# Designing a minibinder against sporulation protein YabP

A phenylalanine sits on a strand of our target, in a site where valines and leucines mix with charged residues. The target is sporulation protein YabP from Eubacteriales, and the binder is a helical miniprotein of 91 residues. All structures and binding effects here are computed, not measured.

The target sequence: MEDRIMKNHKISLFNRGSGSISGVREVISFDLNEIILDTEQGLLMIHGEDLHVTRLTVEKGEVEIEGVVDSFVYSDSGPGKGEKGGIMRRLFR

The starting design: SLSRKERKREAYREFYSYVHQIIRYAKAGDEEGVKETVKKALKLADDFKGDEPVYGEEDVEEIAEKVKGLKSSMSIFAIMAEYFEKVIGNQ

Here is the predicted structure of the unmutated complex.
């Protein structure tokens, strides 16, 4: 019946170049400068250069990336607005 | 002409564009769109390698079947990344 256990969300980053993100539920968008992941702790936006996925383990909800990472930014419900709304819809589109 | 690092960067950019396209076709139930785009993505990897092709029509059909029943963008990404990294990750 109940089949989903909330997984811990962790980010490990080595030298701004090798990253591991866990607690990932979906990959929303991915390109060389921006990665958007749906995580157990909210929507995560990763900005950088030459970003690419080196490994993706669906069962574990883990994404491994390489490149040059500039930032990690979380957005639970948009810019301080609370929950679902226009901002979340734009990010998903 | 582009350097090897720049060629690899452009290959990844194009690859992710194809993966997003595959996801869109798969969610729309467009099996031919999936097959055609998978073929392009695998050819991209083979062209970057520059040797004998690693992938053929059998691989395209296998991936298309794996993708056909999937609901998750992450699962489709994982399948495509595995095939792409197997070739380009060693270059």
């Amino acid at each position: 019946m109940e089949d989903r256990i909330m997984k811990n969300h962790k980010i490990s980053l080595f030298n701004r170049g090798s990253g591991s993100i866990s607690g990932v539920r979906e990959v929303i968008s991915f390109d060389l400068n921006e990665i958007i992941l749906d995580t157990e702790q909210g929507l995560l936006m990763i900005h950088g250069e030459d970003l690419h996925v080196t490994r993706l383990t669906v069962e574990k909800g883990e994404v491994e990336i390489e490149g040059v990472v500039d930032s990690f930014v979380y957005s639970d419900s948009g810019p301080g607005k609370g929950e679902k709304g226009g901002i979340m819809r734009r990010l998903f589109r | 002409s582009l350097s090897r690092k720049e060629r690899k960067r452009e290959a990844y950019r194009e690859f992710y564009s194809y993966v997003h396209q595959i996801i869109r076709y798969a969610k729309a139930g467009d099996e031919e769109g999936v097959k055609e785009t998978v073929k392009k993505a695998l050819k991209l990897a083979d062209d970057f390698k520059g040797d004998e092709p690693v992938y053929g029509e059998e691989d395209v059909e296998e991936i298309a079947e794996k993708v056909k029943g999937l609901k998750s963008s992450m699962s489709i990404f994982a399948i495509m990344a595995e095939y792409f990294e197997k070739v380009i990750g060693n270059q």

That phenylalanine is the target's Phe30, and two binder helices meet at it, through Tyr16 on helix 1 and Phe77 on helix 4. Helix 1 also reaches target Leu32, Asp50 and His52, while helix 4 lies against target Glu26, Val27, Thr54 and Leu56. At each step we alter the best design so far and compare the result with it.

Step 1. We begin on helix 1 with R9L, which is predicted to be damaging. The binder's Arg9 rests against target Leu32 and Asp50 and forms a salt bridge with the aspartate. Leucine touches both but has no charge to offer. The missing bridge is the visible difference, though that does not establish it as the cause. We keep arginine.

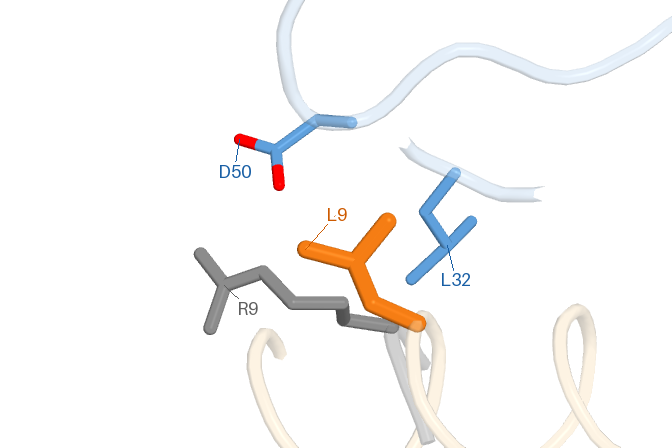
R9L beside target Leu32 and Asp50, with the old side chain in gray, the new one in orange and target residues in blue. Only one of the repeated predictions is pictured each time, with dashes for its possible hydrogen bonds; the description keeps to bonds found in a majority of the models.

Step 2. A81V, on helix 4, makes the design far more likely to bind, by the model. Alanine has no consistent contact with the target, whereas valine reaches its Val53. Two extra methyl groups probably fill a gap beside that nonpolar side chain. We carry Val81 forward.

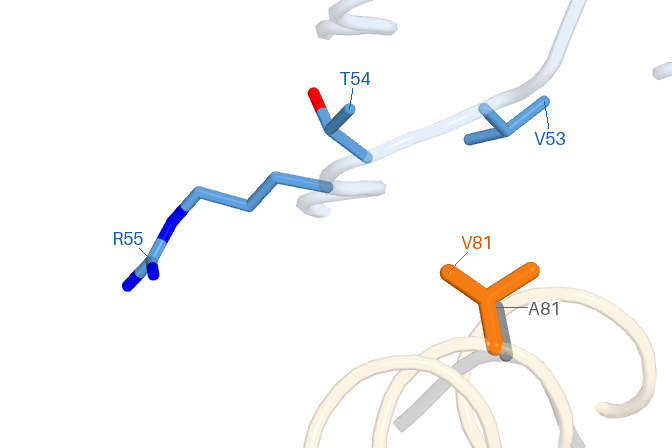
A81V with target Val53, Thr54 and Arg55.

Step 3. Back on helix 1, R9V is predicted to be tolerated. Valine touches target Asp50 but gives up both the salt bridge and the contact with target Leu32, while other contacts come and go. So the bridge appears dispensable, at least in this design, and the contacts do not explain why leucine fared worse. With no gain, Arg9 stays.

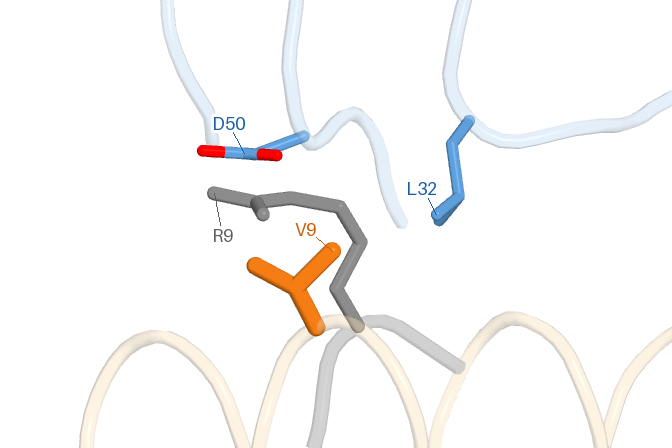
R9V with target Leu32 and Asp50.

Step 4. S75E, on helix 4, is computed to be neutral. Serine only grazes target Val58, and the longer glutamate settles against it. An added contact need not help, perhaps because a charged side chain is an indifferent partner for valine. We retain serine.

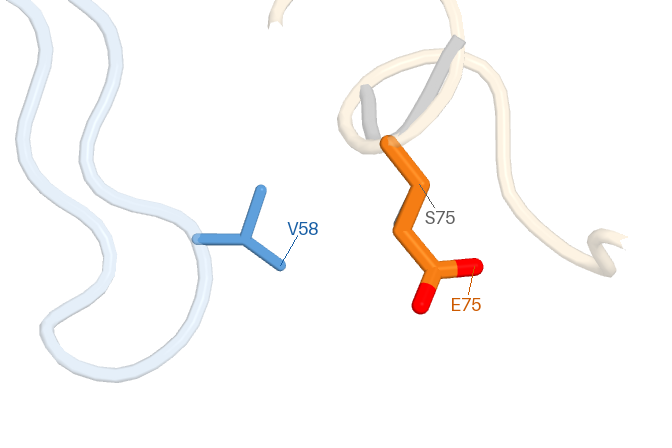
S75E next to target Val58.

Step 5. The pair R9Y/E85D is computed to be strongly unfavorable. On helix 1, tyrosine lies against target Leu32 and Asp50 without a salt bridge. On helix 4, aspartate, one carbon shorter than glutamate, hardly reaches target Thr54. The binder's Tyr16 also loses contact with target His52. We cannot divide the blame between the substitutions, and we take neither.

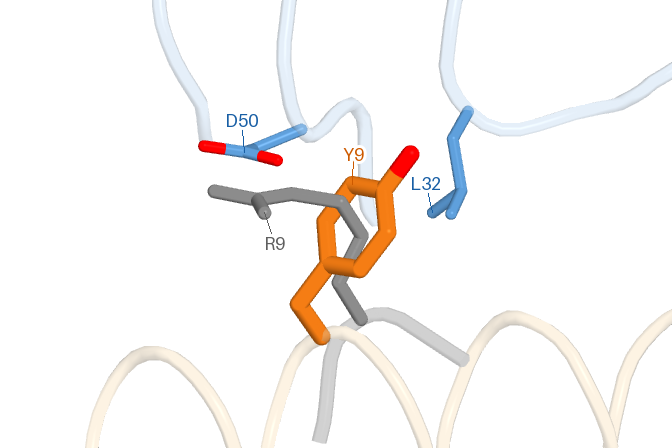
R9Y with target Leu32 and Asp50.

Step 6. Next comes A41I/F77L, predicted to be advantageous. Position 41, on helix 2, has no lasting target contact before or after. On helix 4, Leu77 holds on to target Val27, Phe30 and Leu56 but lets go of Val53. Meanwhile, binder Val19 and Ile23 meet target Phe30, and binder Val81 gains target Thr54. A smaller residue at 77 may let its neighbors close in, although neither substitution is tested alone. Both go forward.

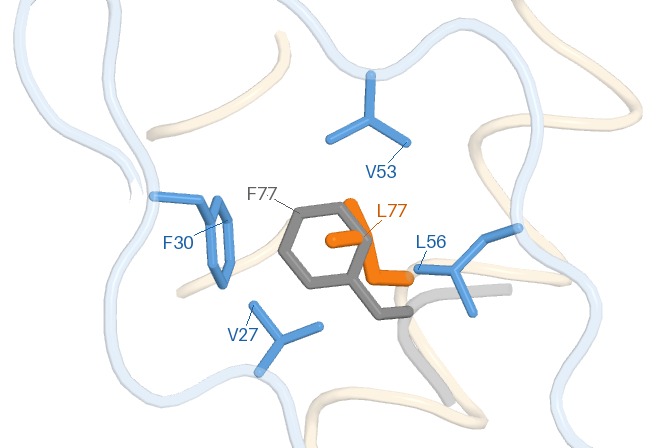
F77L among target Val27, Phe30, Val53 and Leu56.

Step 7. With V19L on helix 1, the design is about as likely to bind, by the model. Either side chain touches target Phe30. Elsewhere, binder Val81 trades target Val53 for Leu56, which binder Met74 releases. The extra carbon seems merely to reshuffle the packing, so Val19 remains.

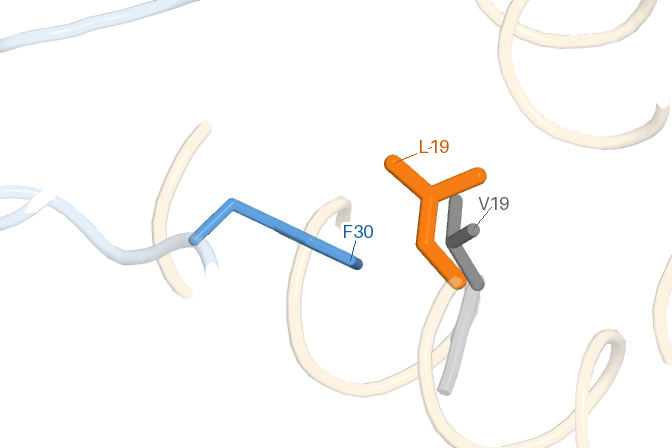
V19L beside target Phe30.

Step 8. R13M/V81L is predicted to be severely damaging. Methionine on helix 1 touches target Leu32, just as arginine does. Leucine on helix 4 keeps target Val53 but exchanges Thr54 for Leu56, and binder Leu77 loses target Val27. The longer side chain at 81 may crowd the helix, but removing the charge at 13 could also matter. We drop both.

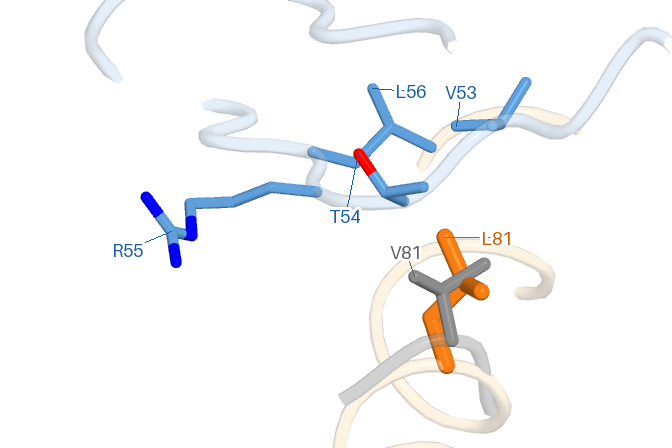
V81L with target Val53, Thr54, Arg55 and Leu56.

Step 9. On helix 1, Y16Q is predicted to be tolerated. Tyrosine spreads across target Phe30, Asp31, Leu32 and His52 and hydrogen-bonds to the backbone of Val53. Glutamine keeps only the first two contacts. Binder Leu77 picks up target Val53, which may partly compensate. The best design so far keeps its tyrosine.

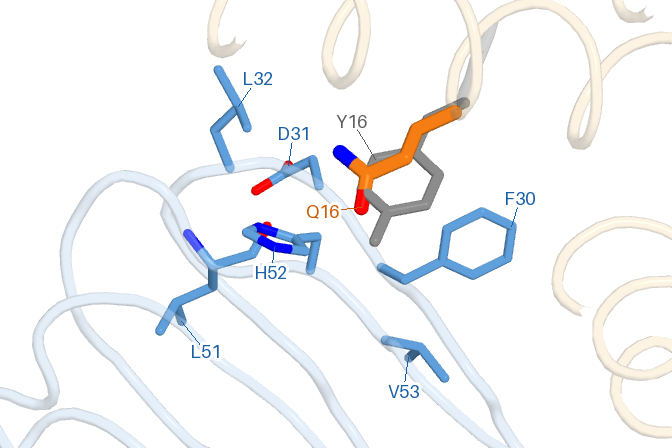
Y16Q with target Phe30, Asp31, Leu32, Leu51, His52 and Val53.

Step 10. At the same position, Y16R leaves the design far less likely to bind, by the model. Like glutamine, arginine touches target Phe30 and Asp31, and it even adds a hydrogen bond to the Phe30 backbone. However, binder Ile23 loses its contact with that residue. Since glutamine gives up the same tyrosine contacts without penalty, the likelier problem is fitting a long, charged side chain here. Tyr16 stays.

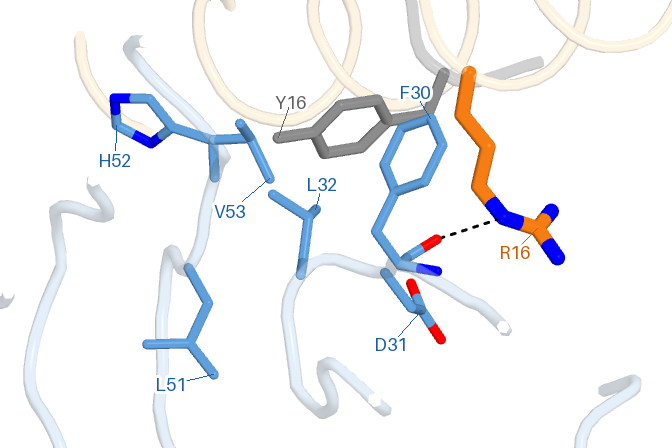
Y16R with target Phe30, Asp31, Leu32, Leu51, His52 and Val53.

Step 11. Y12Q/A78W is computed to be highly unfavorable. Glutamine on helix 1 preserves tyrosine's contact with target His52 and adds Leu32. On helix 4, alanine touches only target Leu56, while tryptophan also bonds to its backbone and extends to Val58 and Glu59. These added contacts do not explain the result. Tryptophan may be too bulky, or the tyrosine ring may be missed. Neither substitution is kept.

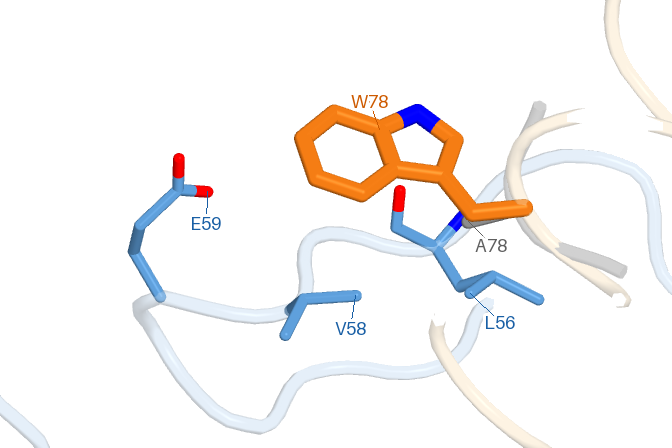
A78W with target Leu56, Val58 and Glu59.

Step 12. Two substitutions on helix 4, L77A/E85A, are together predicted to be tolerated. Ala77 loses target Val27 and only brushes Phe30 and Leu56, while Ala85 still reaches target Thr54. Helix 1 contacts shift too: Val19 and Ile23 leave target Phe30, but Tyr12 and Tyr16 gain hydrogen bonds to the target backbone. Gains may offset losses, and we leave the design as it is.

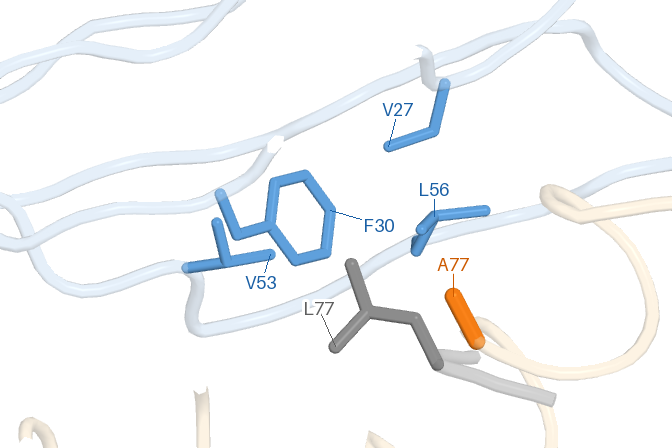
L77A among target Val27, Phe30, Val53 and Leu56.

Step 13. S73V, at the start of helix 4, is computed to be favorable. Serine skims target Glu26 and Val27, whereas valine sits against Val27 and Phe30. On helix 1, Lys8 replaces Tyr16 against target His52, and Tyr12 and Tyr16 gain hydrogen bonds to the backbone of target Val53 and Leu51, respectively. Fuller engagement of the target's strands plausibly explains the gain. Val73 joins the best design so far.

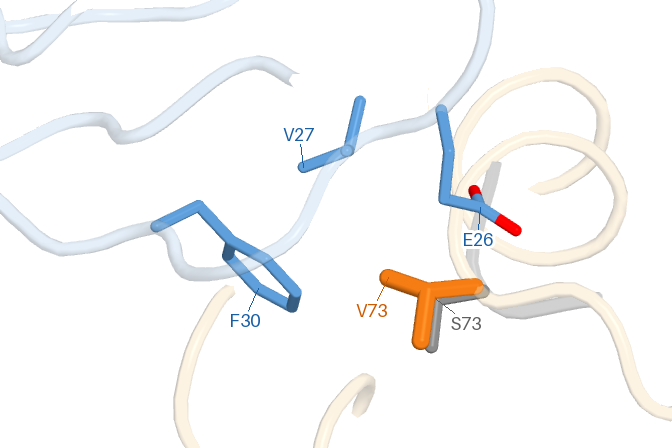
S73V with target Glu26, Val27 and Phe30.

Step 14. One residue along, M74Q is predicted to be very damaging. Methionine nestles among target Val24, Glu26, Val27, Leu56, Val58 and Gly61. Glutamine bonds to the target's Val27 backbone but loses Val24, Leu56 and Gly61, and binder Tyr12 and His20 lose hydrogen bonds to the target. This largely nonpolar pocket seems a poor home for an amide. We keep methionine.

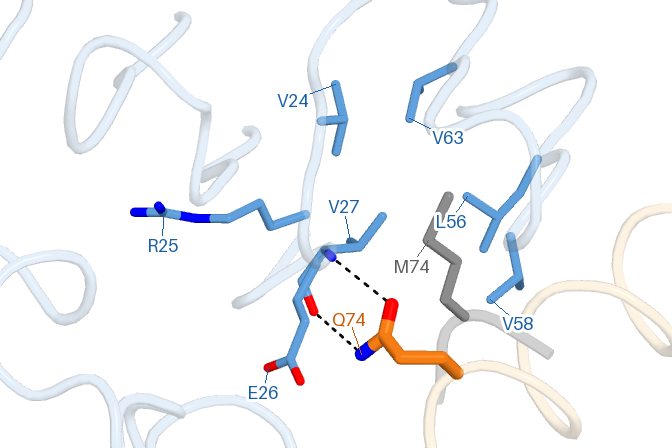
M74Q amid target Val24, Glu26, Val27, Leu56 and Val58.

Step 15. V81I, on helix 4, leaves the design about as likely to bind, by the model. Isoleucine preserves valine's contacts with target Val53 and Thr54, although binder Leu77 loses target Val27. Valine and isoleucine both branch next to the backbone, a shape that may suit this spot. Val81 remains.

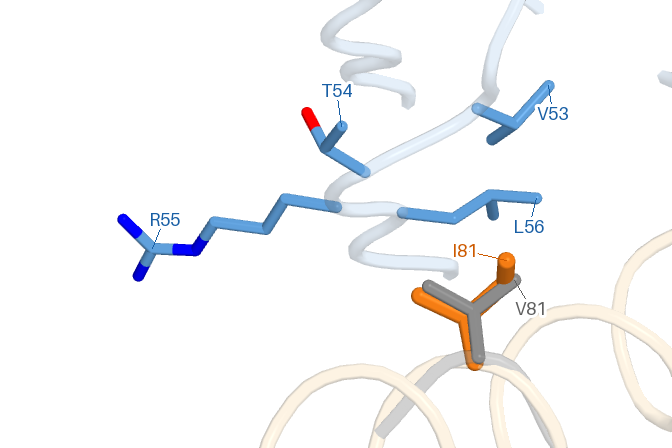
V81I with target Val53, Thr54, Arg55 and Leu56.

Step 16. On the same helix, V73N is computed to be neutral. Asparagine exchanges valine's packing against target Val27 and Phe30 for a hydrogen bond to the Val27 backbone. Apparently this position can engage the strand through either kind of chemistry. We stay with valine.

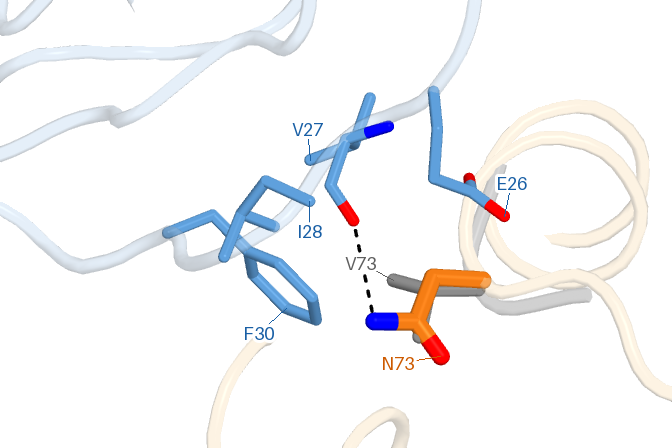
V73N with target Glu26, Val27, Ile28 and Phe30.

Step 17. Y16L/M74L is computed to be strongly unfavorable. On helix 1, Leu16 touches target Phe30 and Asp31 but loses Leu32 and tyrosine's hydrogen bonds. On helix 4, Leu74 keeps target Glu26, Val27 and Leu56 but misses Val24, Val58 and Gly61. The earlier glutamine substitutions make position 74 the likelier culprit, though this pair cannot settle it. Neither goes forward.

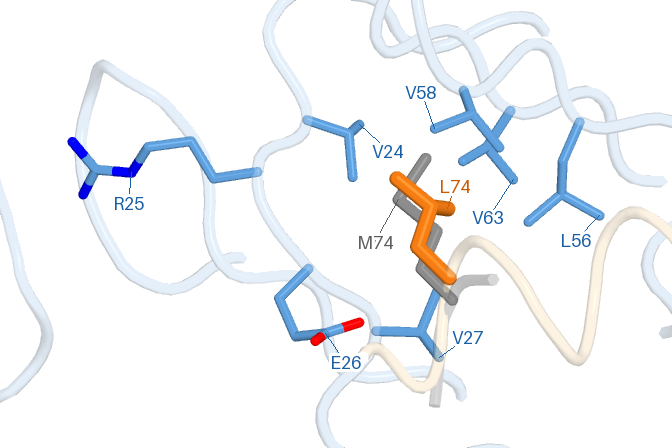
M74L amid target Val24, Glu26, Val27, Leu56 and Val58.

The best design overall comes from step 13 and carries A41I/S73V/F77L/A81V. By the model, it is far more likely to bind than the starting design, and its interface is predicted with confidence.

Its sequence: SLSRKERKREAYREFYSYVHQIIRYAKAGDEEGVKETVKKILKLADDFKGDEPVYGEEDVEEIAEKVKGLKSVMSILAIMVEYFEKVIGNQ

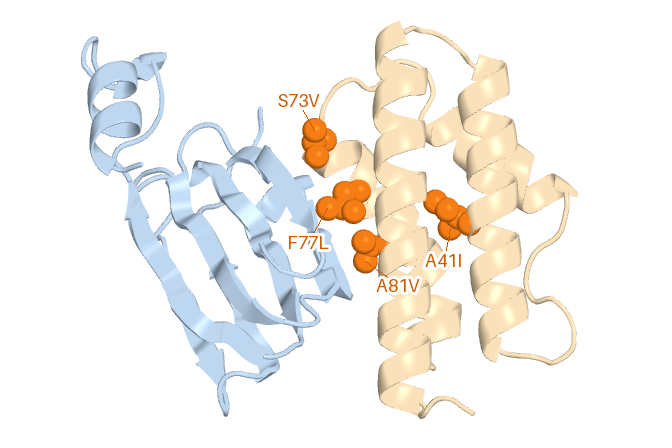
The final complex, with the target in pale blue, the binder in pale orange and side chains that differ from the start as orange spheres.

So what does this target want? On binder helix 4, the predictions favor a long, flexible, nonpolar methionine at 74, reaching into the pocket around target Val24, Val27, Leu56 and Val58. They favor valine or isoleucine at 81, against target Val53 and Thr54, and valine or asparagine at 73, engaging target Val27. Leucine at 77 is favored in company with isoleucine at 41.

On helix 1, the favored design surrounds target Phe30 with Tyr16, Val19, His20 and Ile23, while its Tyr12 meets target His52. Position 16 accepts uncharged tyrosine or glutamine, and the salt bridge from binder Arg9 to target Asp50 appears optional.

The predictions argue against glutamine at binder position 74, arginine at 16 and leucine at 9. They also disfavor R9Y/E85D, R13M/V81L, Y12Q/A78W and Y16L/M74L, though only as pairs. Above all, they favor side chains whose shape and polarity match the site, since extra contacts alone do not reliably improve predicted binding.